The target was a bacterial ribosome-associated protein, possibly a single domain of it. Its site comprised helical segments, neighbouring loops and one strand residue, and presented charged side chains around a glycine-rich stretch.

Target sequence: MPPRSPIPQPVIVRAVPIELCQFLKFGGLTGTGGEAKQVISQGLVTLNGTVETQKRKKLLAGDQVTYDGKTLVVALA

Starting antibody Fv: VH: QVQLVQSGAEVKKPGASVKVSCKGSGYTSTSSYIHWVRQAPGQRLEWIGEILPEVSVTTYNQKFKGRVTLTVDISASTAYMELSSLRSEDTAVYYCAREDDSTSIDIWGQGTLVTVSS VL: DVVMTQSPLSLPVTPGEPASISCRSSQSLLGSNGNSSLNWYLQKPGQSPQLLIYGGSNRFSGVPDRFSGSGSGTDFTLKISRVEAEDVGVYYCMQHRNGTFTFGQGTKVEIK

The two are predicted to dock like this:
């Protein structure tokens, strides 16, 4: 593991799929859904290591989302 | 027009629970976060938590985690906040509020006074 | 936790005079997209809060242009160019950065 590699933080959701923009807001990476949609469309968000620009991309358990140097992983309750 | 209408005032004894309802109209209730905020007499507004009805995901202010439960009845367009193990310092007006993508919290219910006294 | 600090806490004004309210955040509210996650609310006596300013500087629909917001990052200001009697109440700033929501202590504006 690289010395500065972020450790993914699990974010527990009650159901999947959850939209990428909803997950960013719910996981606390953005303050609003609108901010989430904007940063996704700007190419600032990666999903499983690849830039994702689809604001309503459906996420499943185990998916990893990175924005602003923080990585979250979708965890189903 | 967006409206949030809350249930009426409640008087409770210490140790009891209270459940406040918030009925919405004029919005797409499943895709908008519903927030709960309280205000004790003469005090600042205090965020309690939020729920996204579409997937029933919640985030709680850590101060209330373990005592507060947020739920939604989608078919009734109604959100609920339940606060348990009430204490006198829980006496406050409780508000529900809607989040908009652009403005964040923009529309507030009328408030529900909960009085906790022995 | 993000701490929001308002000053002054009490602001007596004469109608027609300007008013200025300061809000400071313990952490930057500036997002990677360049927007600040800071709202201003007015709570008139006996009423629920109403949104005045969002994103630090944007007036909400129906809010008179005598209200303006400025600032970025950690320091924000709400200005009322000429206070009217209907502007009395308690003004709150609120941060909504990183999925948490924190209000300032409030600034009570009243006619002297």

All structures and binding effects described here were computed, and none was measured. Residues were numbered sequentially along each chain, not by an antibody scheme. Each trial was built on and compared with the best design so far, termed the template.

In the starting model, heavy-chain E50 and E99 formed salt bridges with target K25, against which heavy-chain Y33 also packed. Heavy-chain D101 paired with target K37, and heavy-chain V57 lay against target V13 and F26. Light-chain R97 paired with target E35 and D68.

Trial 1 combined heavy-chain T58M with light-chain R97Y and was, in summary, a predicted setback. The threonine in CDR-H2 had only grazed target F26, whereas the arginine in CDR-L3 had made two salt bridges that tyrosine cannot form. Loss of charge was a plausible cause, but the variant could not be placed reliably and neither edit was isolated.

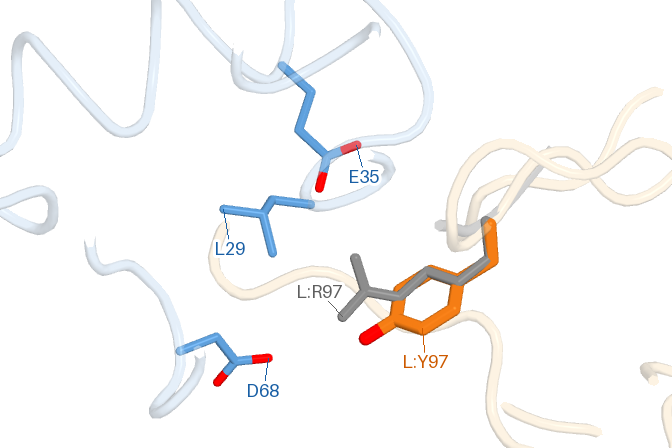
Light-chain R97Y is overlaid on the template pose near target L29, E35 and D68, with the old side chain gray, the new one orange and target residues blue. Throughout, dashed lines are the polar contacts of just the one model drawn; the description keeps to bonds found in a majority of the models.

Trial 2, heavy-chain S104R with light-chain N33D, was flagged as a possible loss of predicted affinity. The CDR-H3 serine had made marginal contact with target T32, and the CDR-L1 asparagine had hydrogen-bonded to target Q38 and rested on V39. Both edits added charge, but no dependable pose showed how either was accommodated.

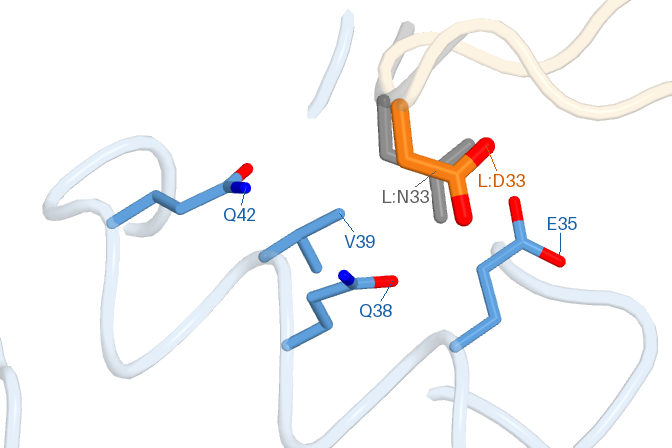
Light-chain N33D is overlaid on the template pose beside target E35, Q38, V39 and Q42.

In the trial 3 model, heavy-chain D101V appeared to leave the antibody worse at binding. This CDR-H3 aspartate had contacted target G34 and paired with K37. Valine cannot offset the charge of a lysine, which probably contributed, although the variant's binding mode remained uncertain.

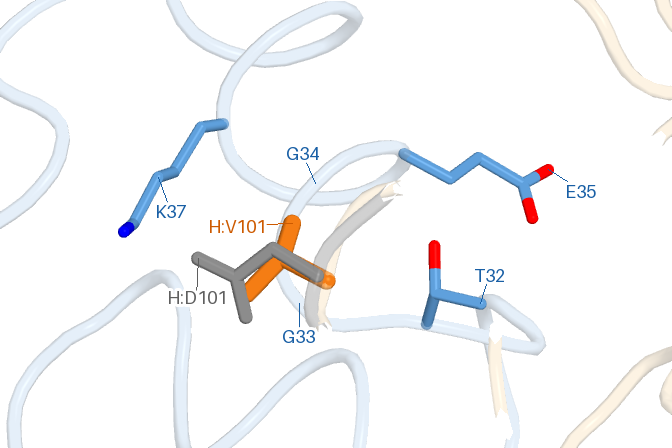
Heavy-chain D101V is overlaid on the template pose near target T32 to E35 and K37.

Trial 4 considered light-chain N33D alone, which improved predicted binding. The residue left target Q38 and V39 to lie against E35, an approach of like charges that did not itself explain the gain. New hydrogen bonds, from the light-chain S32 backbone to target E35 and from light-chain H96 to the target G31 backbone, may have outweighed the repulsion. The result implicated heavy-chain S104R in trial 2, and N33D entered the template.

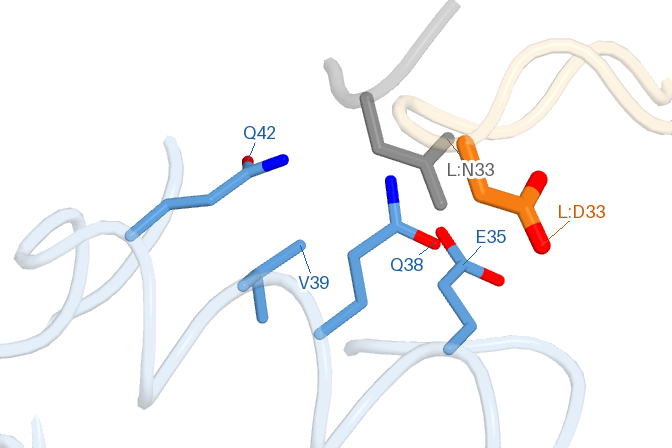
Light-chain N33D is shown with target E35, Q38, V39 and Q42.

In trial 5, light-chain R97K was computed to be strongly unfavorable against the target. Arginine had formed a salt bridge with target E35, and the lysine variant gave no trustworthy pose. Positive charge alone thus seemed insufficient, perhaps because lysine lacks the reach and multiple hydrogen-bond donors of the guanidinium group.

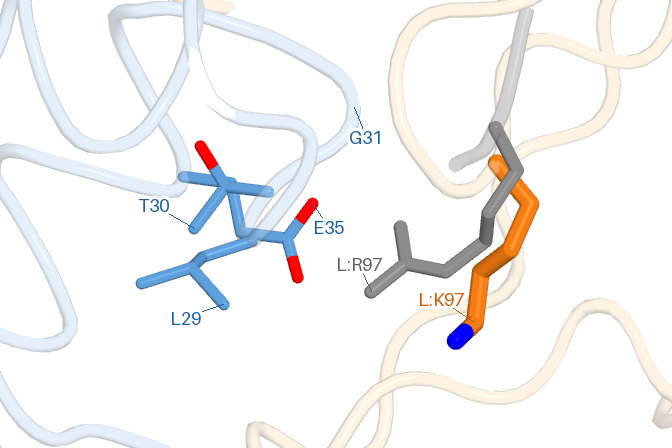
Light-chain R97K is shown with target L29, T30, G31 and E35.

Trial 6, heavy-chain D101Y with light-chain R97L, amounted to a large predicted setback. The aspartate had bridged to target K37 while making backbone hydrogen bonds with T32 and G34, and the arginine had bridged to target E35. New contacts could not be assigned, but removing both charges was a likely cause.

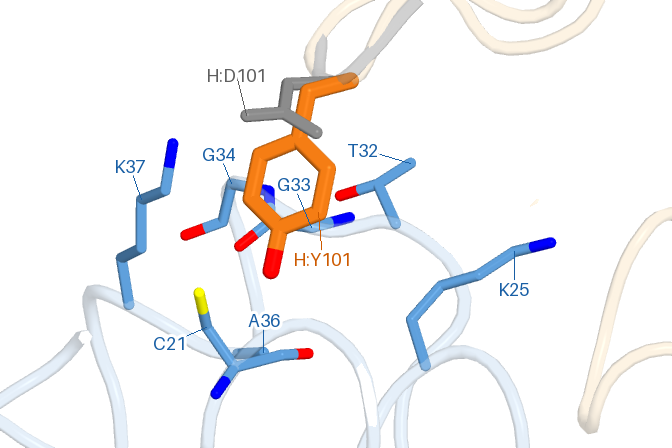
Heavy-chain D101Y is overlaid on the template pose near target K25, T32, G33, G34 and K37.

Trial 7, heavy-chain T59K with light-chain R97N, was flagged as possibly neutral for predicted affinity. Threonine had scarcely reached target F26, whereas lysine lay against it and hydrogen-bonded to its backbone. Asparagine lost the salt bridge to target E35 and made no stable contact. The gain and loss may have cancelled, and neither edit was kept.

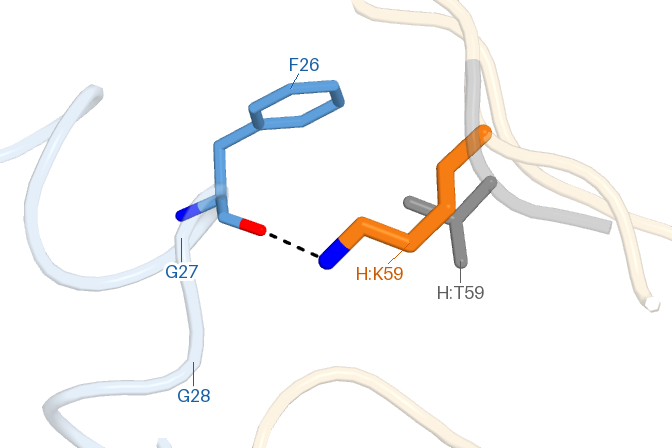
Heavy-chain T59K is shown with target F26, G27 and G28.

As modelled in trial 8, light-chain S37T appeared to leave the antibody far worse at binding. This CDR-L1 serine had only brushed target G31, and the variant could not be positioned with confidence. An added methyl group might have crowded the interface, but the contacts did not explain so large a loss.

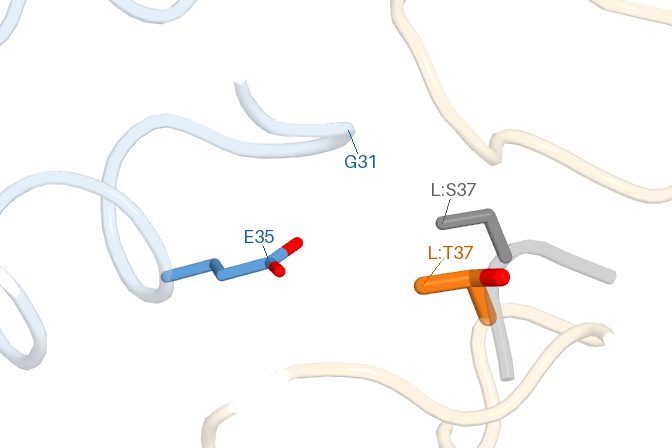
Light-chain S37T is shown with target G31 and E35.

Trial 9 considered heavy-chain T30Q and Y33R in CDR-H1, which together worsened predicted binding. Both positions lost backbone-mediated hydrogen bonds with target Q22, and arginine retained the tyrosine's contact with target K25 but not F26. The pose shifted, and heavy-chain E99 lost its salt bridge to target K25 while gaining a hydrogen bond to the G33 backbone. A cation beside that lysine may have been disruptive, although the edits were not separated.

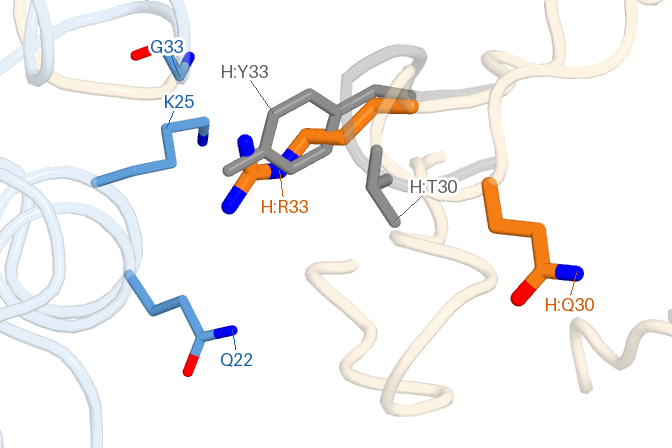
Heavy-chain Y33R and T30Q are shown near target Q22, K25 and G33, with the template overlaid on the new pose.

In trial 10, heavy-chain D101Q was predicted to be unfavorable. Glutamine preserved the contacts with target T32, G33 and G34, but replaced the salt bridge to K37 with a hydrogen bond. This was the clearest indication that the negative charge itself mattered here.

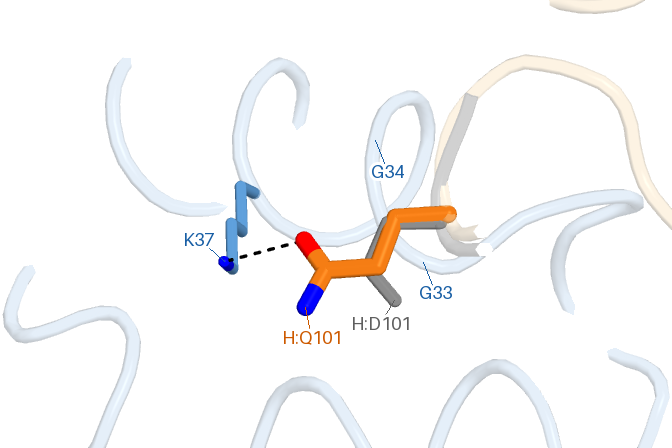
Heavy-chain D101Q is shown with target G33, G34 and K37.

Trial 11 paired heavy-chain D101Y with light-chain H96Y and was, in sum, a major computed setback. Histidine had lain against target G31 and hydrogen-bonded to its backbone, while aspartate had paired with target K37. No reliable complex emerged. Besides the lost charge, two bulky rings may have fitted poorly against the glycine-rich surface.

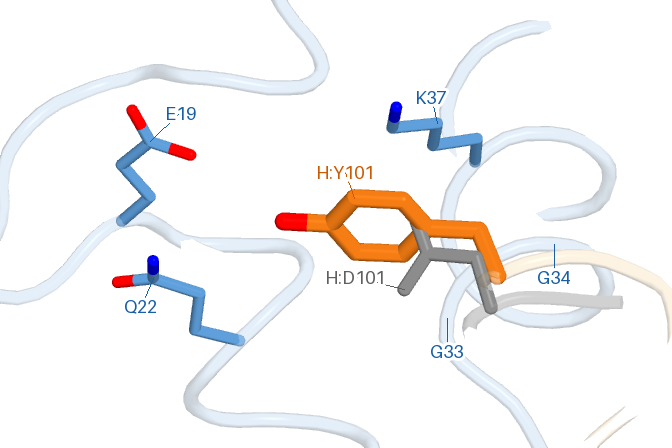
Heavy-chain D101Y is shown with target E19, Q22, G33, G34 and K37.

Trial 12, heavy-chain V57L with light-chain G99R, was flagged as a possible gain in predicted affinity. The longer leucine kept the hydrophobic contacts with target V13 and F26 and also reached I18. In CDR-L3, glycine had hardly met target G28, whereas arginine extended along F26, G27 and G28. Either gain in packing could have helped, and both edits were carried forward.

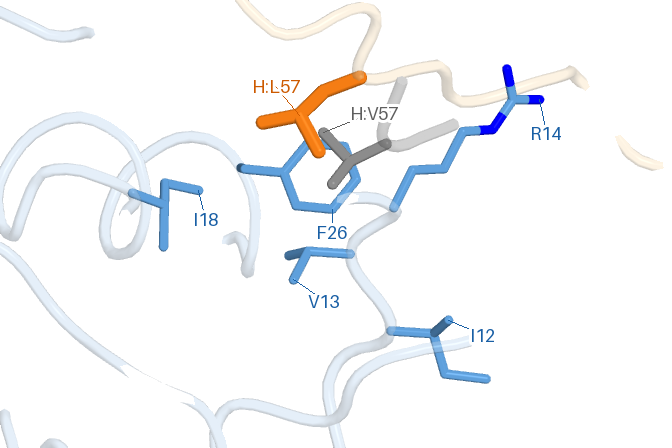
Heavy-chain V57L is shown with target I12, V13, R14, I18 and F26.

In the trial 13 model, heavy-chain L57V with light-chain G31K appeared to leave the antibody much worse at binding. Valine retained target F26 but lost V13 and I18. Lysine pressed against target E35, which glycine had only skimmed, and light-chain D33 lost its packing there. Reduced hydrophobic contact or a disturbed CDR-L1 could each have been responsible.

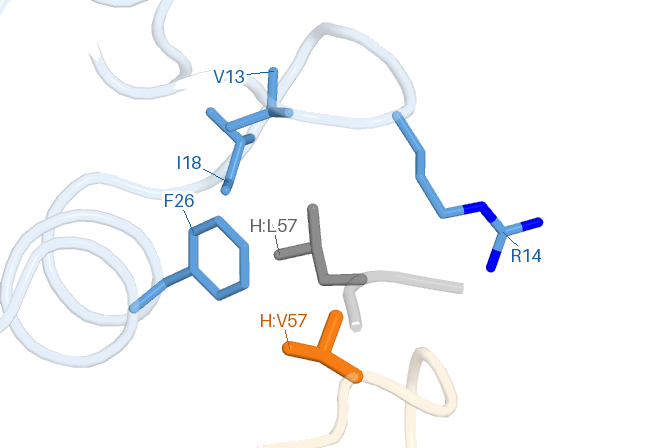
Heavy-chain L57V is shown with target V13, R14, I18 and F26.

Trial 14 considered light-chain G31L, which greatly worsened predicted binding. Leucine made fuller contact with target E35 than glycine had, but light-chain D33 no longer touched that residue, and heavy-chain D101 lost its backbone hydrogen bond to target T32. The added bulk may have displaced the aspartate-containing CDR-L1 without providing compensating bonds.

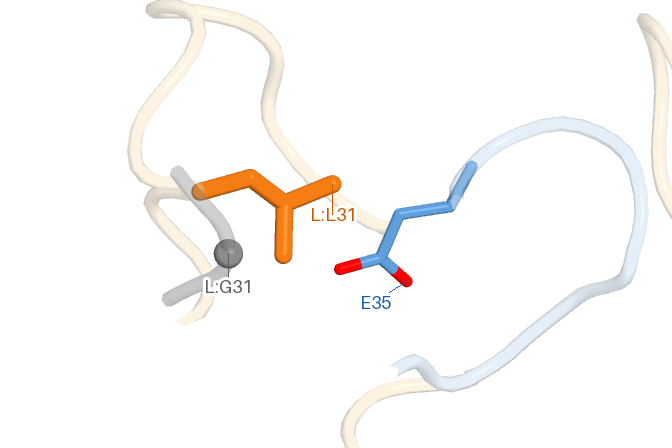
Light-chain G31L is shown with target E35.

In trial 15, light-chain R99F was computed to be highly unfavorable. Arginine had spanned target F26 to G28, whereas phenylalanine touched only G27. A rigid nonpolar ring probably suited this exposed backbone less well than a flexible polar side chain, and a new hydrogen bond from light-chain S32 to target D68 did not compensate.

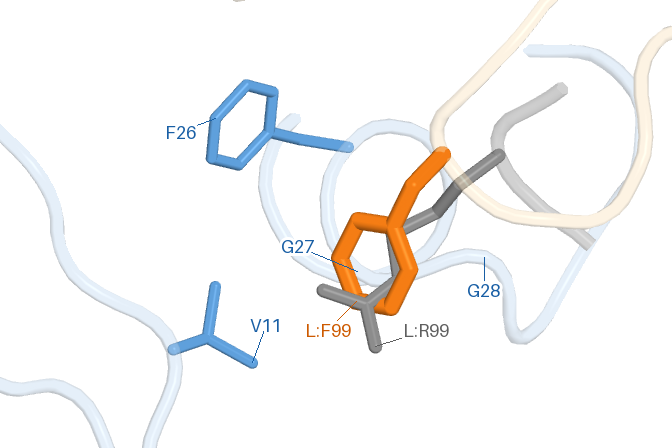
Light-chain R99F is shown with target V11, F26, G27 and G28.

Trial 16, light-chain H96Y with R97S, amounted to a large predicted setback. Tyrosine rested on target T32 in place of the histidine's contacts with G31, and serine lost the arginine's packing on target T30 and its salt bridge to E35. Heavy-chain L57 also lost target I18. Weaker anchoring of CDR-L3 was the likely cause, with the share of each edit unresolved.

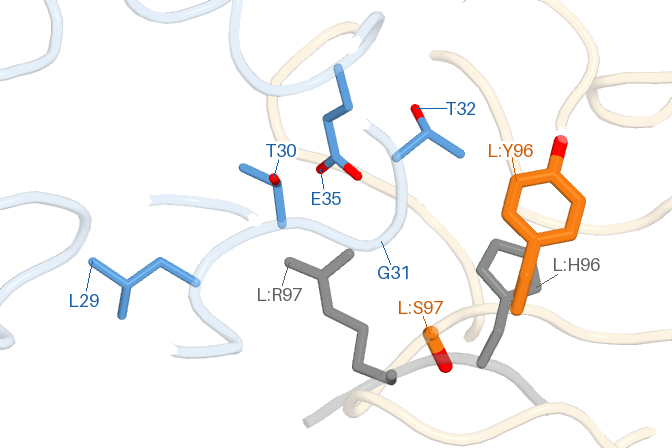
Light-chain R97S and H96Y are shown with target L29 to T32 and E35.

Trial 17, light-chain G31L with the reversion D33N, was flagged as a possible gain in predicted affinity. Leucine again lay against target E35, while asparagine exchanged the aspartate's like-charge contact for hydrogen bonds to target Q38 and Q42. Heavy-chain E54 gained a salt bridge to target R56 and heavy-chain E99 engaged target T32 and G33, although heavy-chain L57 lost target V13 and I18. Only D33N distinguished this variant from that of trial 14, suggesting that leucine was useful when its neighbour could bond elsewhere on the helix. Both edits were kept.

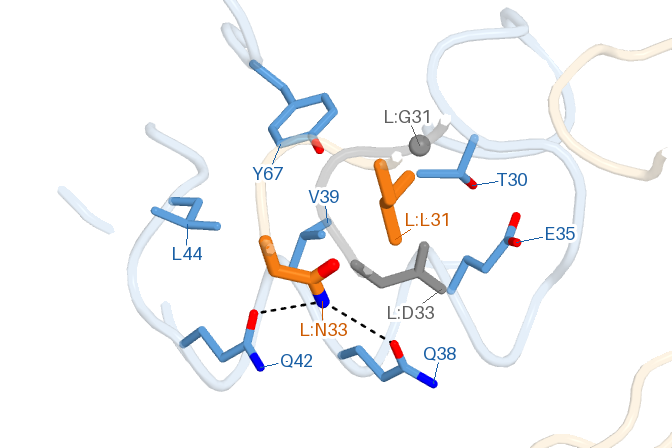
Light-chain D33N and G31L are shown with target E35, Q38, V39, Q42 and Y67.

The trial 17 variant was the best overall, with a confidently modelled interface and far better predicted binding than the start. It differed from the start by heavy-chain V57L and light-chain G31L and G99R.

Final design: VH: QVQLVQSGAEVKKPGASVKVSCKGSGYTSTSSYIHWVRQAPGQRLEWIGEILPEVSLTTYNQKFKGRVTLTVDISASTAYMELSSLRSEDTAVYYCAREDDSTSIDIWGQGTLVTVSS VL: DVVMTQSPLSLPVTPGEPASISCRSSQSLLLSNGNSSLNWYLQKPGQSPQLLIYGGSNRFSGVPDRFSGSGSGTDFTLKISRVEAEDVGVYYCMQHRNRTFTFGQGTKVEIK

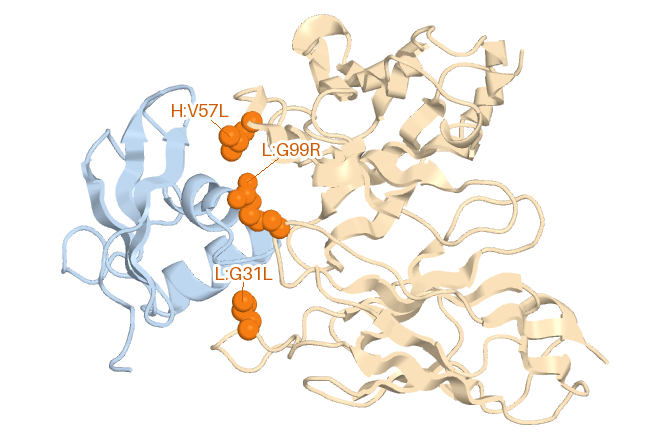
The final complex is shown with the target pale blue, the antibody pale orange and side chains differing from the start as orange spheres.

On the heavy chain, the predictions favored acidic residues facing the target's basic ones: E50 and E99 at target K25, E54 at target R56, and D101 at target K37, where even glutamine fell short. They also favored aromatic heavy-chain Y33 against target K25 and aliphatic heavy-chain L57 against target F26, although these positions were varied only alongside others.

On the light chain, the predictions favored H96, R97 and R99, polar side chains able to follow and hydrogen-bond to the target stretch from F26 to E35, together with a small serine at position 37. Light-chain positions 31 and 33 were best chosen as a pair: glycine went with aspartate, but leucine against target E35 with asparagine at target Q38 and Q42 ranked higher. The models argued against combining light-chain L31 with D33, placing aromatic replacements at light-chain 96, 97 or 99, substituting lysine for light-chain R97, neutralizing heavy-chain D101 and, less directly, introducing arginine at heavy-chain 33 or 104.